# Editing a nanobody against a Niabella addiction module component

A leucine on one of the target's helices lies against a cluster of mostly aromatic side chains from the nanobody. The target is an addiction module component from Niabella, and the rest of its helical site mixes hydrophobic patches with amides and charged groups.

Target sequence: MENNRNNERIVSLQLSNDEAIVLLEWLINFNQEEHSGLFEDQSEKRALWNLEALLEKNVTEILNPDYLEILAKARERLRDDA

Starting nanobody (VHH) sequence: QVQLQESGGGLVQAGGSLRLSCAASGTLSGLRYIGWYRQAPGKEREFVATIFRYGAINYADSVKGRFTISRDNAKNTVYLQMNSLKPEDTAVYYCAVVLNGPLIPDALDVYWGQGTQVTVSS

A model of the two together, with the target as the first chain:
């Protein structure tokens, strides 16, 4: 559906592989719940749904049989010290 | 629990088409994706195509441009349209549903159908 933006400026961002994996896992769980009072406008929800979809197309690790181990390692590499 | 019913397999000549269906019943709360995998004799099961909860789609490189996955949410049914079939597409095709697991984070529930045979003759 990105083709609908003939006159829009495109913003490109770069994430590390670990950032993309961890962010995708968080978004999948976050977007499946209602968060009463968190959002000021529905467009914020739309932006998060669209971000999840983009990550799903690019983070193929989620389809890997070892995904949960891959996720755990990505979290460990990104986590700040305890 | 989730129950999966695949259909649409069969014998087809190379270059032909088949349409597989996967009807899911039961509770799909926490859905991550529904997809198709296949397993040829003597080989490991391999990814074919998936459709995520919000519509993102991935294909294996070997099927891009020939296969199309789609979903009918009203019927909880996912389809795989297979065009330009080749003998190497011969396999048992399995539908899979992947959900978030129980209350414990980082757990997944995976459900598989019984499989449907696709045979492509040269």
């Amino acid at each position: 559906m990105e083709n609908n933006r003939n006159n829009e400026r495109i913003v490109s961002l770069q994430l590390s592989n670990d950032e993309a994996i961890v962010l995708l896992e968080w978004l999948i769980n976050f977007n499946q719940e209602e968060h009463s009072g968190l959002f000021e406008d529905q467009s914020e929800k739309r932006a998060l749904w669209n971000l999840e979809a983009l990550l799903e197309k690019n983070v193929t690790e989620i389809l890997n049989p070892d995904y949960l181990e891959i996720l755990a390692k990505a979290r460990e590499r990104l986590r700040d010290d305890a | 629990q989730v129950q999966l019913q695949e259909s649409g397999g069969g014998l087809v000549q190379a270059g032909g088409s088949l349409r597989l269906s996967c009807a899911a019943s039961g509770t799909l709360s926490g859905l991550r994706y529904i997809g198709w995998y296949r397993q040829a004799p003597g080989k490991e099961r391999e990814f074919v195509a998936t459709i995520f909860r919000y519509g993102a789609i991935n294909y294996a490189d070997s099927v891009k441009g020939r296969f199309t996955i789609s979903r009918d949410n009203a019927k909880n049914t996912v389809y795989l349209q297979m065009n330009s079939l080749k003998p190497e597409d011969t396999a048992v095709y399995y539908c899979a549903v992947v959900l978030n697991g129980p209350l414990i984070p980082d757990a997944l529930d995976v459900y598989w159908g019984q499989g449907t045979q696709v045979t492509v003759s040269s």

Every structure here is modelled, and every statement about binding comes from prediction rather than measurement. Residues are numbered sequentially along each chain, not by an antibody scheme.

That leucine is target Leu63, and the binder meets it with Tyr33 in CDR1, framework Phe47, and Thr50, Phe52 and Asn58 in CDR2. Elsewhere, binder Arg32 forms a salt bridge with target Glu25, while binder Asn100 hydrogen-bonds to target Asn29 and Gln32. Each variant is made from the running best and compared with it, beginning with this design. All edits are to the binder.

## F52V/N100F/D106N

Predicted binding is weaker with F52V/N100F/D106N. In the starting design, CDR2's Phe52 rests against target Glu56, Ile62 and Leu63. In CDR3, Asn100 makes its hydrogen bonds, and Asp106 pairs with target Arg75 while lying near the like-charged Glu25.

The variant has no reliable pose, so its contacts are unknown. Valine covers less surface than phenylalanine, and a phenyl ring cannot replace an amide's hydrogen bonds, but no single edit can be blamed. The starting design stays.

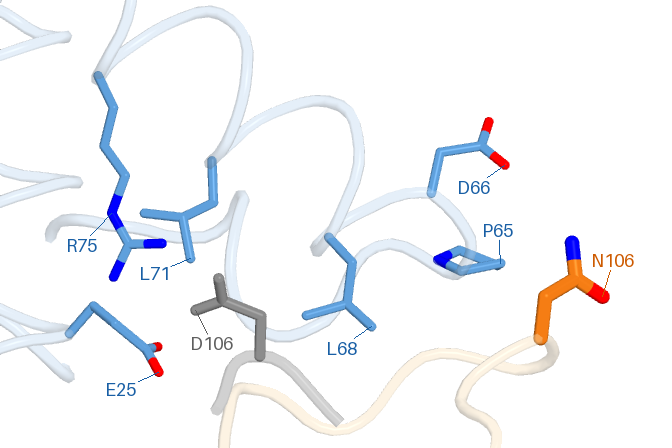
D106N is laid onto the earlier pose near target Glu25 and Arg75, with the old side chain gray, the new one orange and target residues blue. Here and below, any dashes link polar atoms that lie close in one sampled model; the text counts only contacts that most of the models share.

## L31S/R32W/Y33V

The CDR1 edits L31S/R32W/Y33V are expected to reduce affinity and are dropped. Beforehand, binder Leu31 makes a backbone hydrogen bond to target Gln32, Arg32 engages target Glu25 and Ile28, and Tyr33 leans on target Leu63. The variant cannot be placed with confidence. Plausibly, tryptophan forfeits the charge pairing, or valine is too short to stand in for the tyrosine ring.

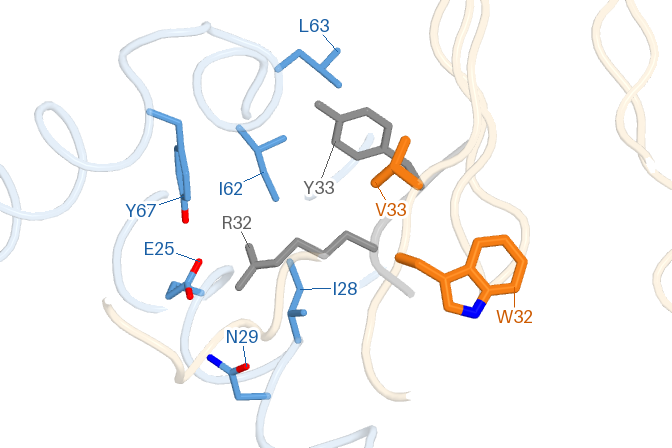
R32W and Y33V are laid onto the earlier pose beside target Glu25, Ile28 and Leu63.

## N58L/D106S/D109A

The calculation favors N58L/D106S/D109A, which becomes the running best. In CDR2, Asn58 hydrogen-bonds to the backbone of target Glu56 and touches Leu63. The new leucine lies against target Lys57 instead, whose long hydrocarbon stem can suit a nonpolar neighbor. Binder Phe52 also loses its contact with Leu63.

In CDR3, Ser106 gives up the salt bridge to target Arg75 and only grazes the surface, but it no longer puts a negative charge beside target Glu25. Position 109 has no steady contact before or after. Relief of repulsion and the new packing are both possible causes, and this variant cannot separate them.

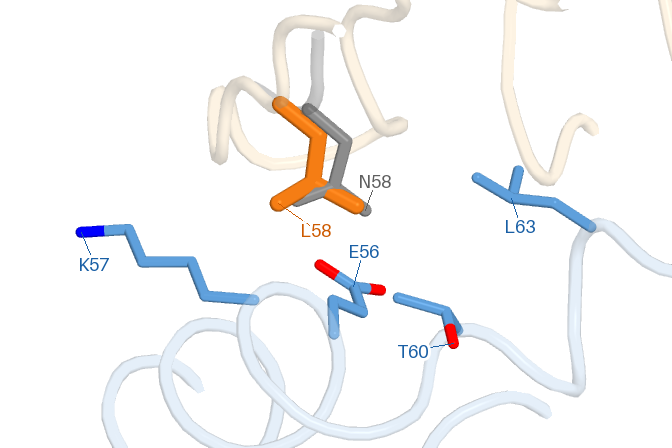
N58L is shown with target Glu56, Lys57, Thr60 and Leu63.

## Y54R/L58H/N100S

With Y54R/L58H/N100S, predicted binding is far weaker, and the running best stands. Tyr54 in CDR2 lies against target Asn31, Trp49 and Glu52 and hydrogen-bonds to the Asn31 backbone. No dependable pose shows what arginine does there. Histidine may suit the stem of target Lys57 less well than leucine, and serine at 100 may fall short of target Asn29 and Gln32.

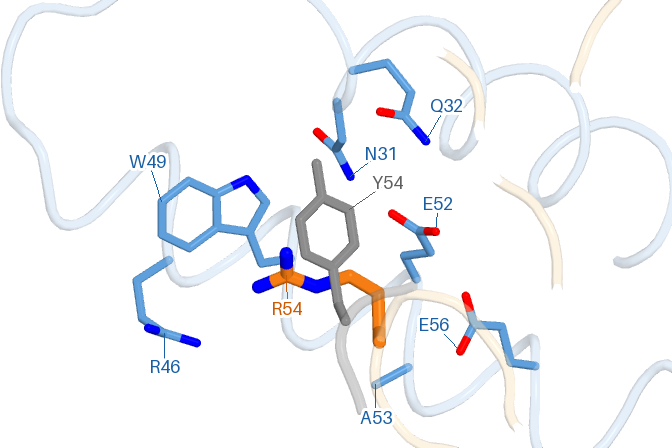
Y54R appears among target Asn31, Arg46, Trp49 and Glu52.

## A56L/N100H/L108I

A56L/N100H/L108I is strongly disfavored by the calculation and is not kept. In the running best, CDR2's small Ala56 sits against target Ala53 and Lys57, while CDR3's Leu108 only brushes target Tyr67. The variant's placement is uncertain, so any explanation is an inference. Leucine at 56 could crowd the helix, and histidine at 100, although polar, presents its hydrogen-bonding atoms differently from asparagine.

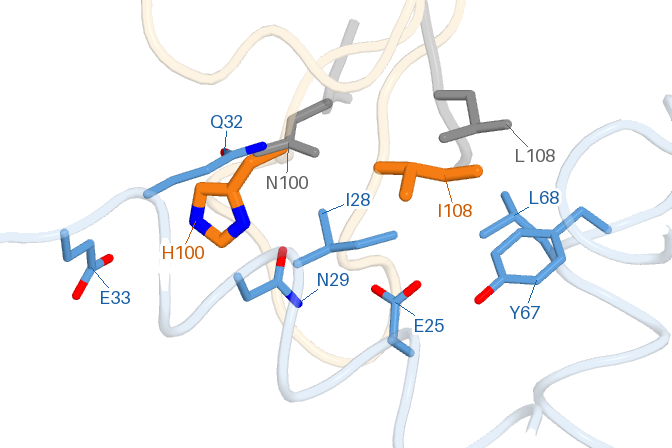
N100H and L108I are drawn with target Asn29, Gln32, Tyr67 and Leu68.

## R32N/Y33I/F52R

R32N/Y33I/F52R is expected to reduce affinity greatly, leaving the running best as it is. These edits remove the positive charge facing target Glu25, the ring on target Leu63 and the ring against target Glu56 and Ile62. Arginine at 52 could in principle pair with Glu56, but it would also bring charge to a partly hydrophobic patch. No trustworthy pose emerges to show which change matters most.

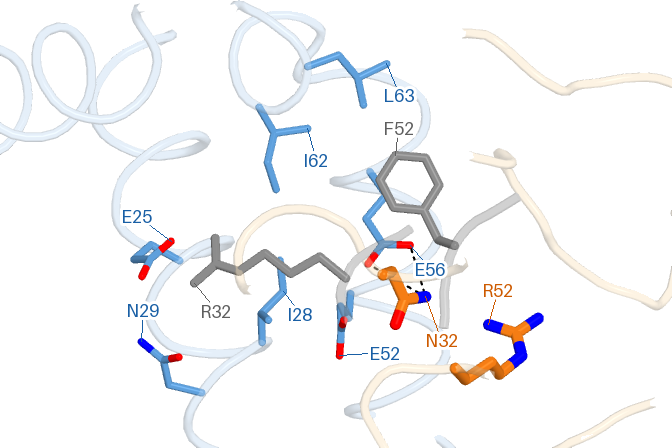
R32N and F52R are shown near target Glu25, Ile28, Glu56 and Ile62.

## L31Y/R32S

Predicted binding is much weaker for L31Y/R32S, which is set aside. Binder position 31 bonds to target Gln32 through its backbone, which tyrosine could in principle still do. Serine at 32, however, offers neither arginine's charge for target Glu25 nor its long stem for Ile28. That loss is a likely cause, although without a reliable pose the bulk of tyrosine cannot be excluded.

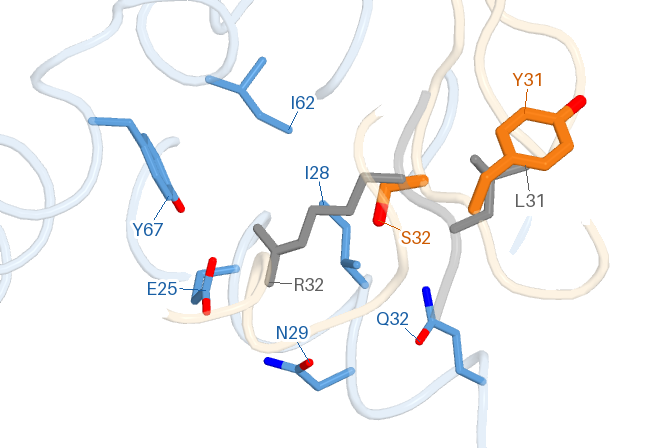
R32S and L31Y appear with target Glu25, Ile28 and Gln32.

## Y54V

Y54V is expected to enhance affinity and joins the running best. Tyrosine's contacts with target Asn31 and Trp49 disappear, including its hydrogen bond. Valine keeps the contact with target Glu52 and adds one with Ala53.

Because this edit comes alone, the predicted gain belongs to it. A compact side chain may let CDR2 settle more comfortably against the helix. A hydrogen bond in a model is thus no proof that a residue is the best choice for its position.

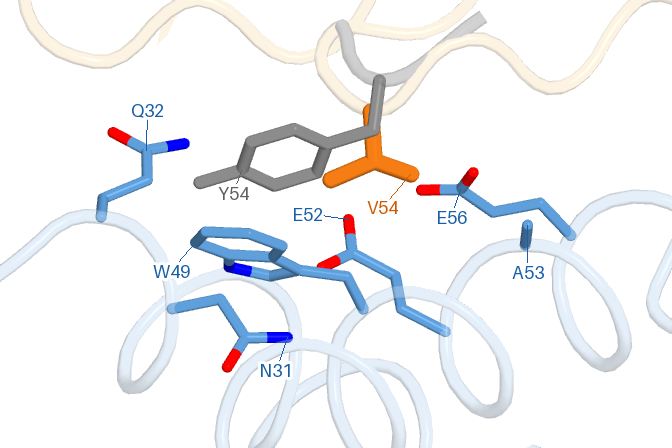
Y54V is drawn beside target Asn31, Trp49, Glu52 and Ala53.

## L31N/R32W/A56F

The calculation strongly disfavors L31N/R32W/A56F, so none of its edits carries forward. No convincing pose is found. Replacing binder Arg32 again removes the partner of target Glu25, and phenylalanine at 56 puts a large ring where a methyl group meets target Ala53 and Lys57. Either could account for the result, and the effect of asparagine at 31 is unresolved.

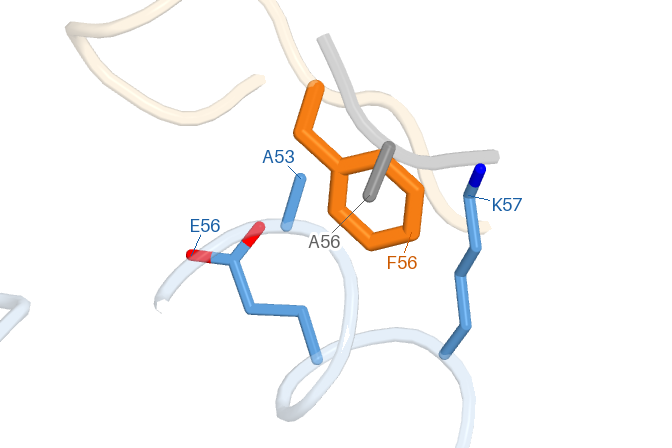
A56F is shown with target Ala53, Glu56 and Lys57.

## A56T

A56T leaves predicted binding about the same. Threonine retains alanine's contacts with target Ala53 and Lys57, and it also touches and hydrogen-bonds to Glu56. Neighboring binder Ile57 gains a backbone hydrogen bond to target Lys57.

These additions bring no clear benefit, perhaps because polar groups must give up bonds to water before bonding to each other. The running best keeps alanine.

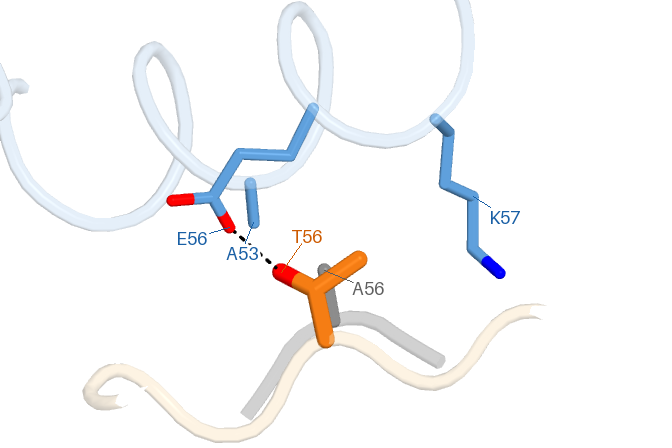
A56T appears beside target Ala53, Glu56 and Lys57.

## F52W

F52W makes predicted binding far weaker. In the running best, binder Phe52 lies against target Glu56 and Ile62 and once again reaches Leu63. With tryptophan, the complex cannot be modelled confidently. Both side chains are aromatic, so this isolated edit suggests that size and shape matter here, with too little room for the larger indole. Phenylalanine stays.

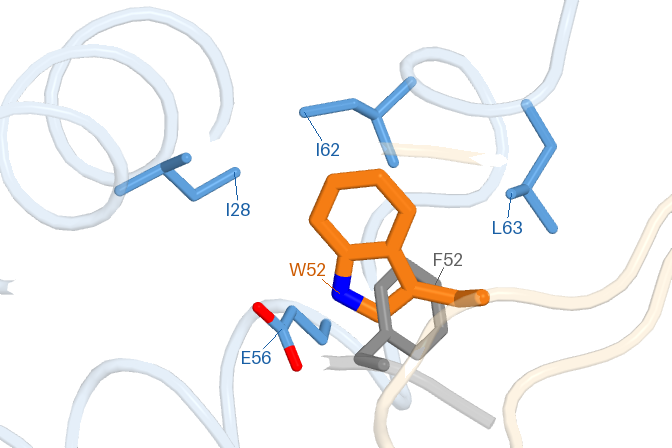
F52W is drawn among target Ile28, Glu56, Ile62 and Leu63.

## Y33T/T50F/L58D

A large loss of affinity is expected from Y33T/T50F/L58D, and it is discarded. Binder Tyr33 and Thr50 both touch target Leu63, so shrinking one and enlarging the other probably distorts the surface that receives it. Aspartate at 58 might attract target Lys57, but it sacrifices leucine's nonpolar contact and could be repelled by target Glu56. The pose is too uncertain to test these ideas.

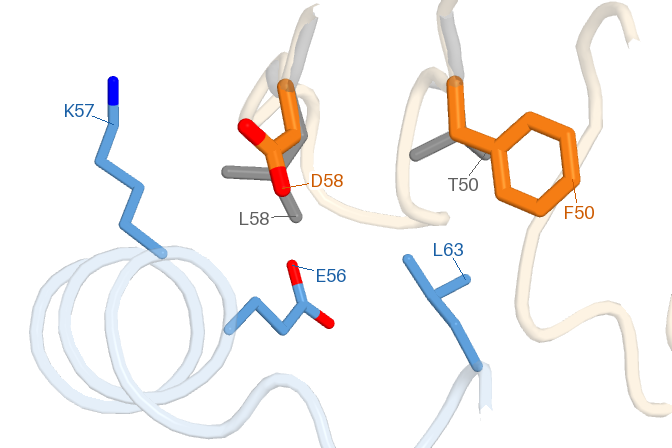
L58D and T50F are shown with target Glu56, Lys57 and Leu63.

## R53K/A107T

The calculation shows no real preference for R53K/A107T over the running best, which is retained. In CDR2, Arg53 rests against target Gln32, whereas lysine hydrogen-bonds to it. In CDR3, position 107 only skims target Leu68 as either alanine or threonine. Exchanging long, positive side chains and altering a marginal contact appear to be tolerated together.

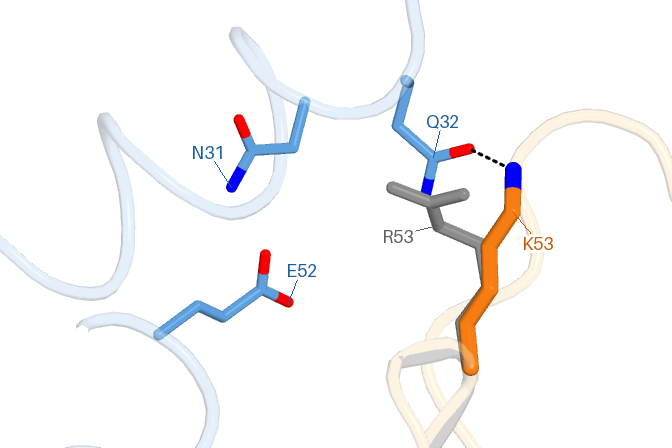
R53K appears near target Asn31, Gln32 and Glu52.

## I57L

Predicted binding is essentially unchanged by I57L, and isoleucine is kept. This CDR2 residue makes only glancing contact with target Lys57 in either form. Swapping one hydrophobic isomer for another probably changes little that the target encounters.

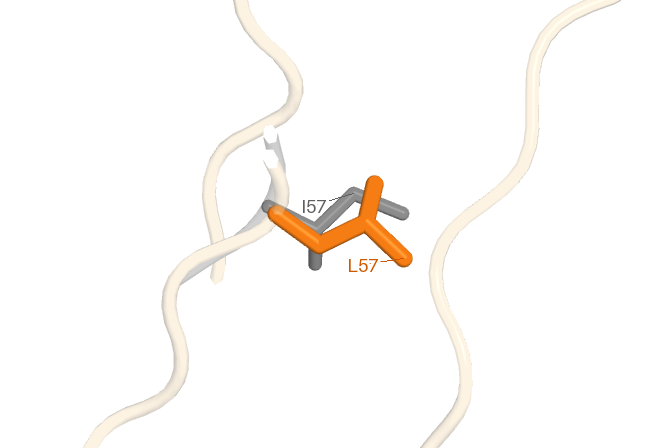
I57L is shown with no target residue close enough to be drawn.

## T50V/A56T

T50V/A56T is expected to leave affinity about where it is and is not adopted. Valine has nearly the shape of threonine and preserves the contact with target Leu63, suggesting that the hydroxyl at binder position 50 is dispensable. Binder Thr56 touches target Glu56 and Lys57 and again hydrogen-bonds to Glu56 without an evident gain.

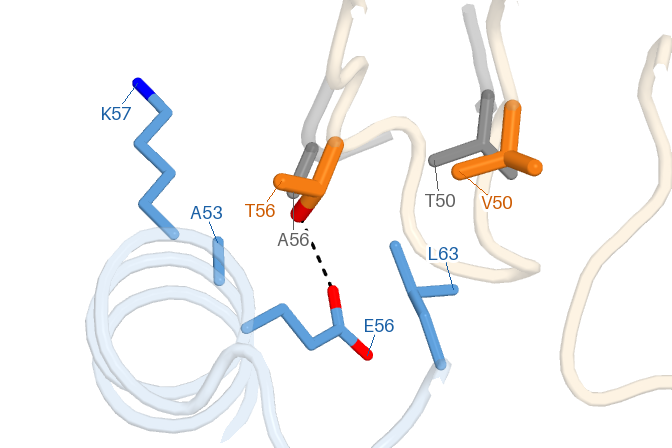
A56T and T50V are drawn with target Ala53, Glu56, Lys57 and Leu63.

## L31I/G101D

Predicted binding is stronger with L31I/G101D, making it the running best. In CDR1, Ile31 keeps the backbone hydrogen bond that leucine makes to target Gln32. In CDR3, neither glycine nor aspartate at 101 has a lasting target contact. The contacts do not explain the gain. Either edit might restrict its loop to a useful shape, but neither is tested alone.

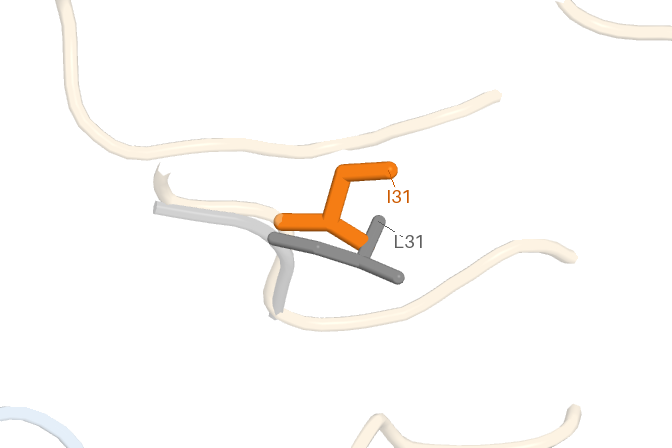
L31I is shown without target residues, as none lies close enough to be drawn.

## The resulting design

The best design overall carries L31I/Y54V/N58L/G101D/D106S/D109A. Its predicted binding is far stronger than that of the starting nanobody, and its interface is modelled with moderate confidence.

Final sequence: QVQLQESGGGLVQAGGSLRLSCAASGTLSGIRYIGWYRQAPGKEREFVATIFRVGAILYADSVKGRFTISRDNAKNTVYLQMNSLKPEDTAVYYCAVVLNDPLIPSALAVYWGQGTQVTVSS

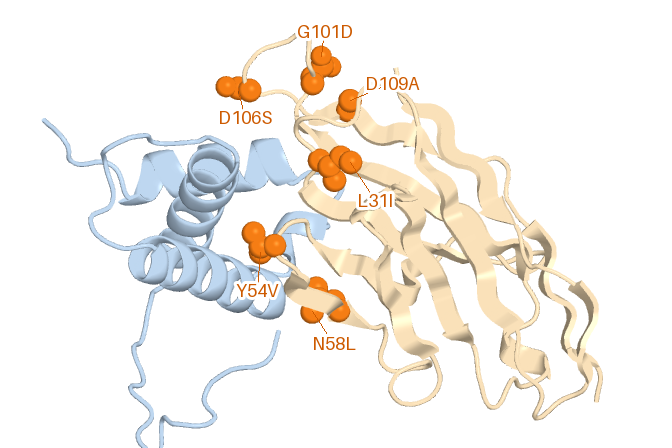
The whole final complex shows the target in pale blue and the binder in pale orange, with side chains that differ from the start as orange spheres.

## What this target wants from a binder

The predictions favor keeping binder Tyr33, Phe47, Thr50 and Phe52 around target Leu63. The clearest evidence is at 52, where even tryptophan is strongly disfavored. Position 50 accepts a small branched side chain, threonine or valine, while Phe47 is untested.

On the polar side, they favor Arg32 opposite target Glu25, Asn100 against target Asn29 and Gln32, and the backbone hydrogen bond from position 31 to target Gln32. Every variant replacing Arg32 or Asn100 is predicted to bind more weakly, though each includes other edits. Arginine or lysine serves at 53.

Along the target helix from Glu52 to Lys57, the calculation prefers modest side chains: valine at binder position 54, and alanine or threonine at 56. Leucine at 58 is favored together with the removal of the aspartates at 106 and 109, as is isoleucine at 31 together with aspartate at 101.

The predictions argue against large side chains at 50 or 56, loss of the ring at 33 and loss of the charge at 32, although these warnings all come from combined edits. Overall, they favor preserving the Leu63 cluster and the polar contacts of binder Arg32 and Asn100 while adjusting size and charge around them.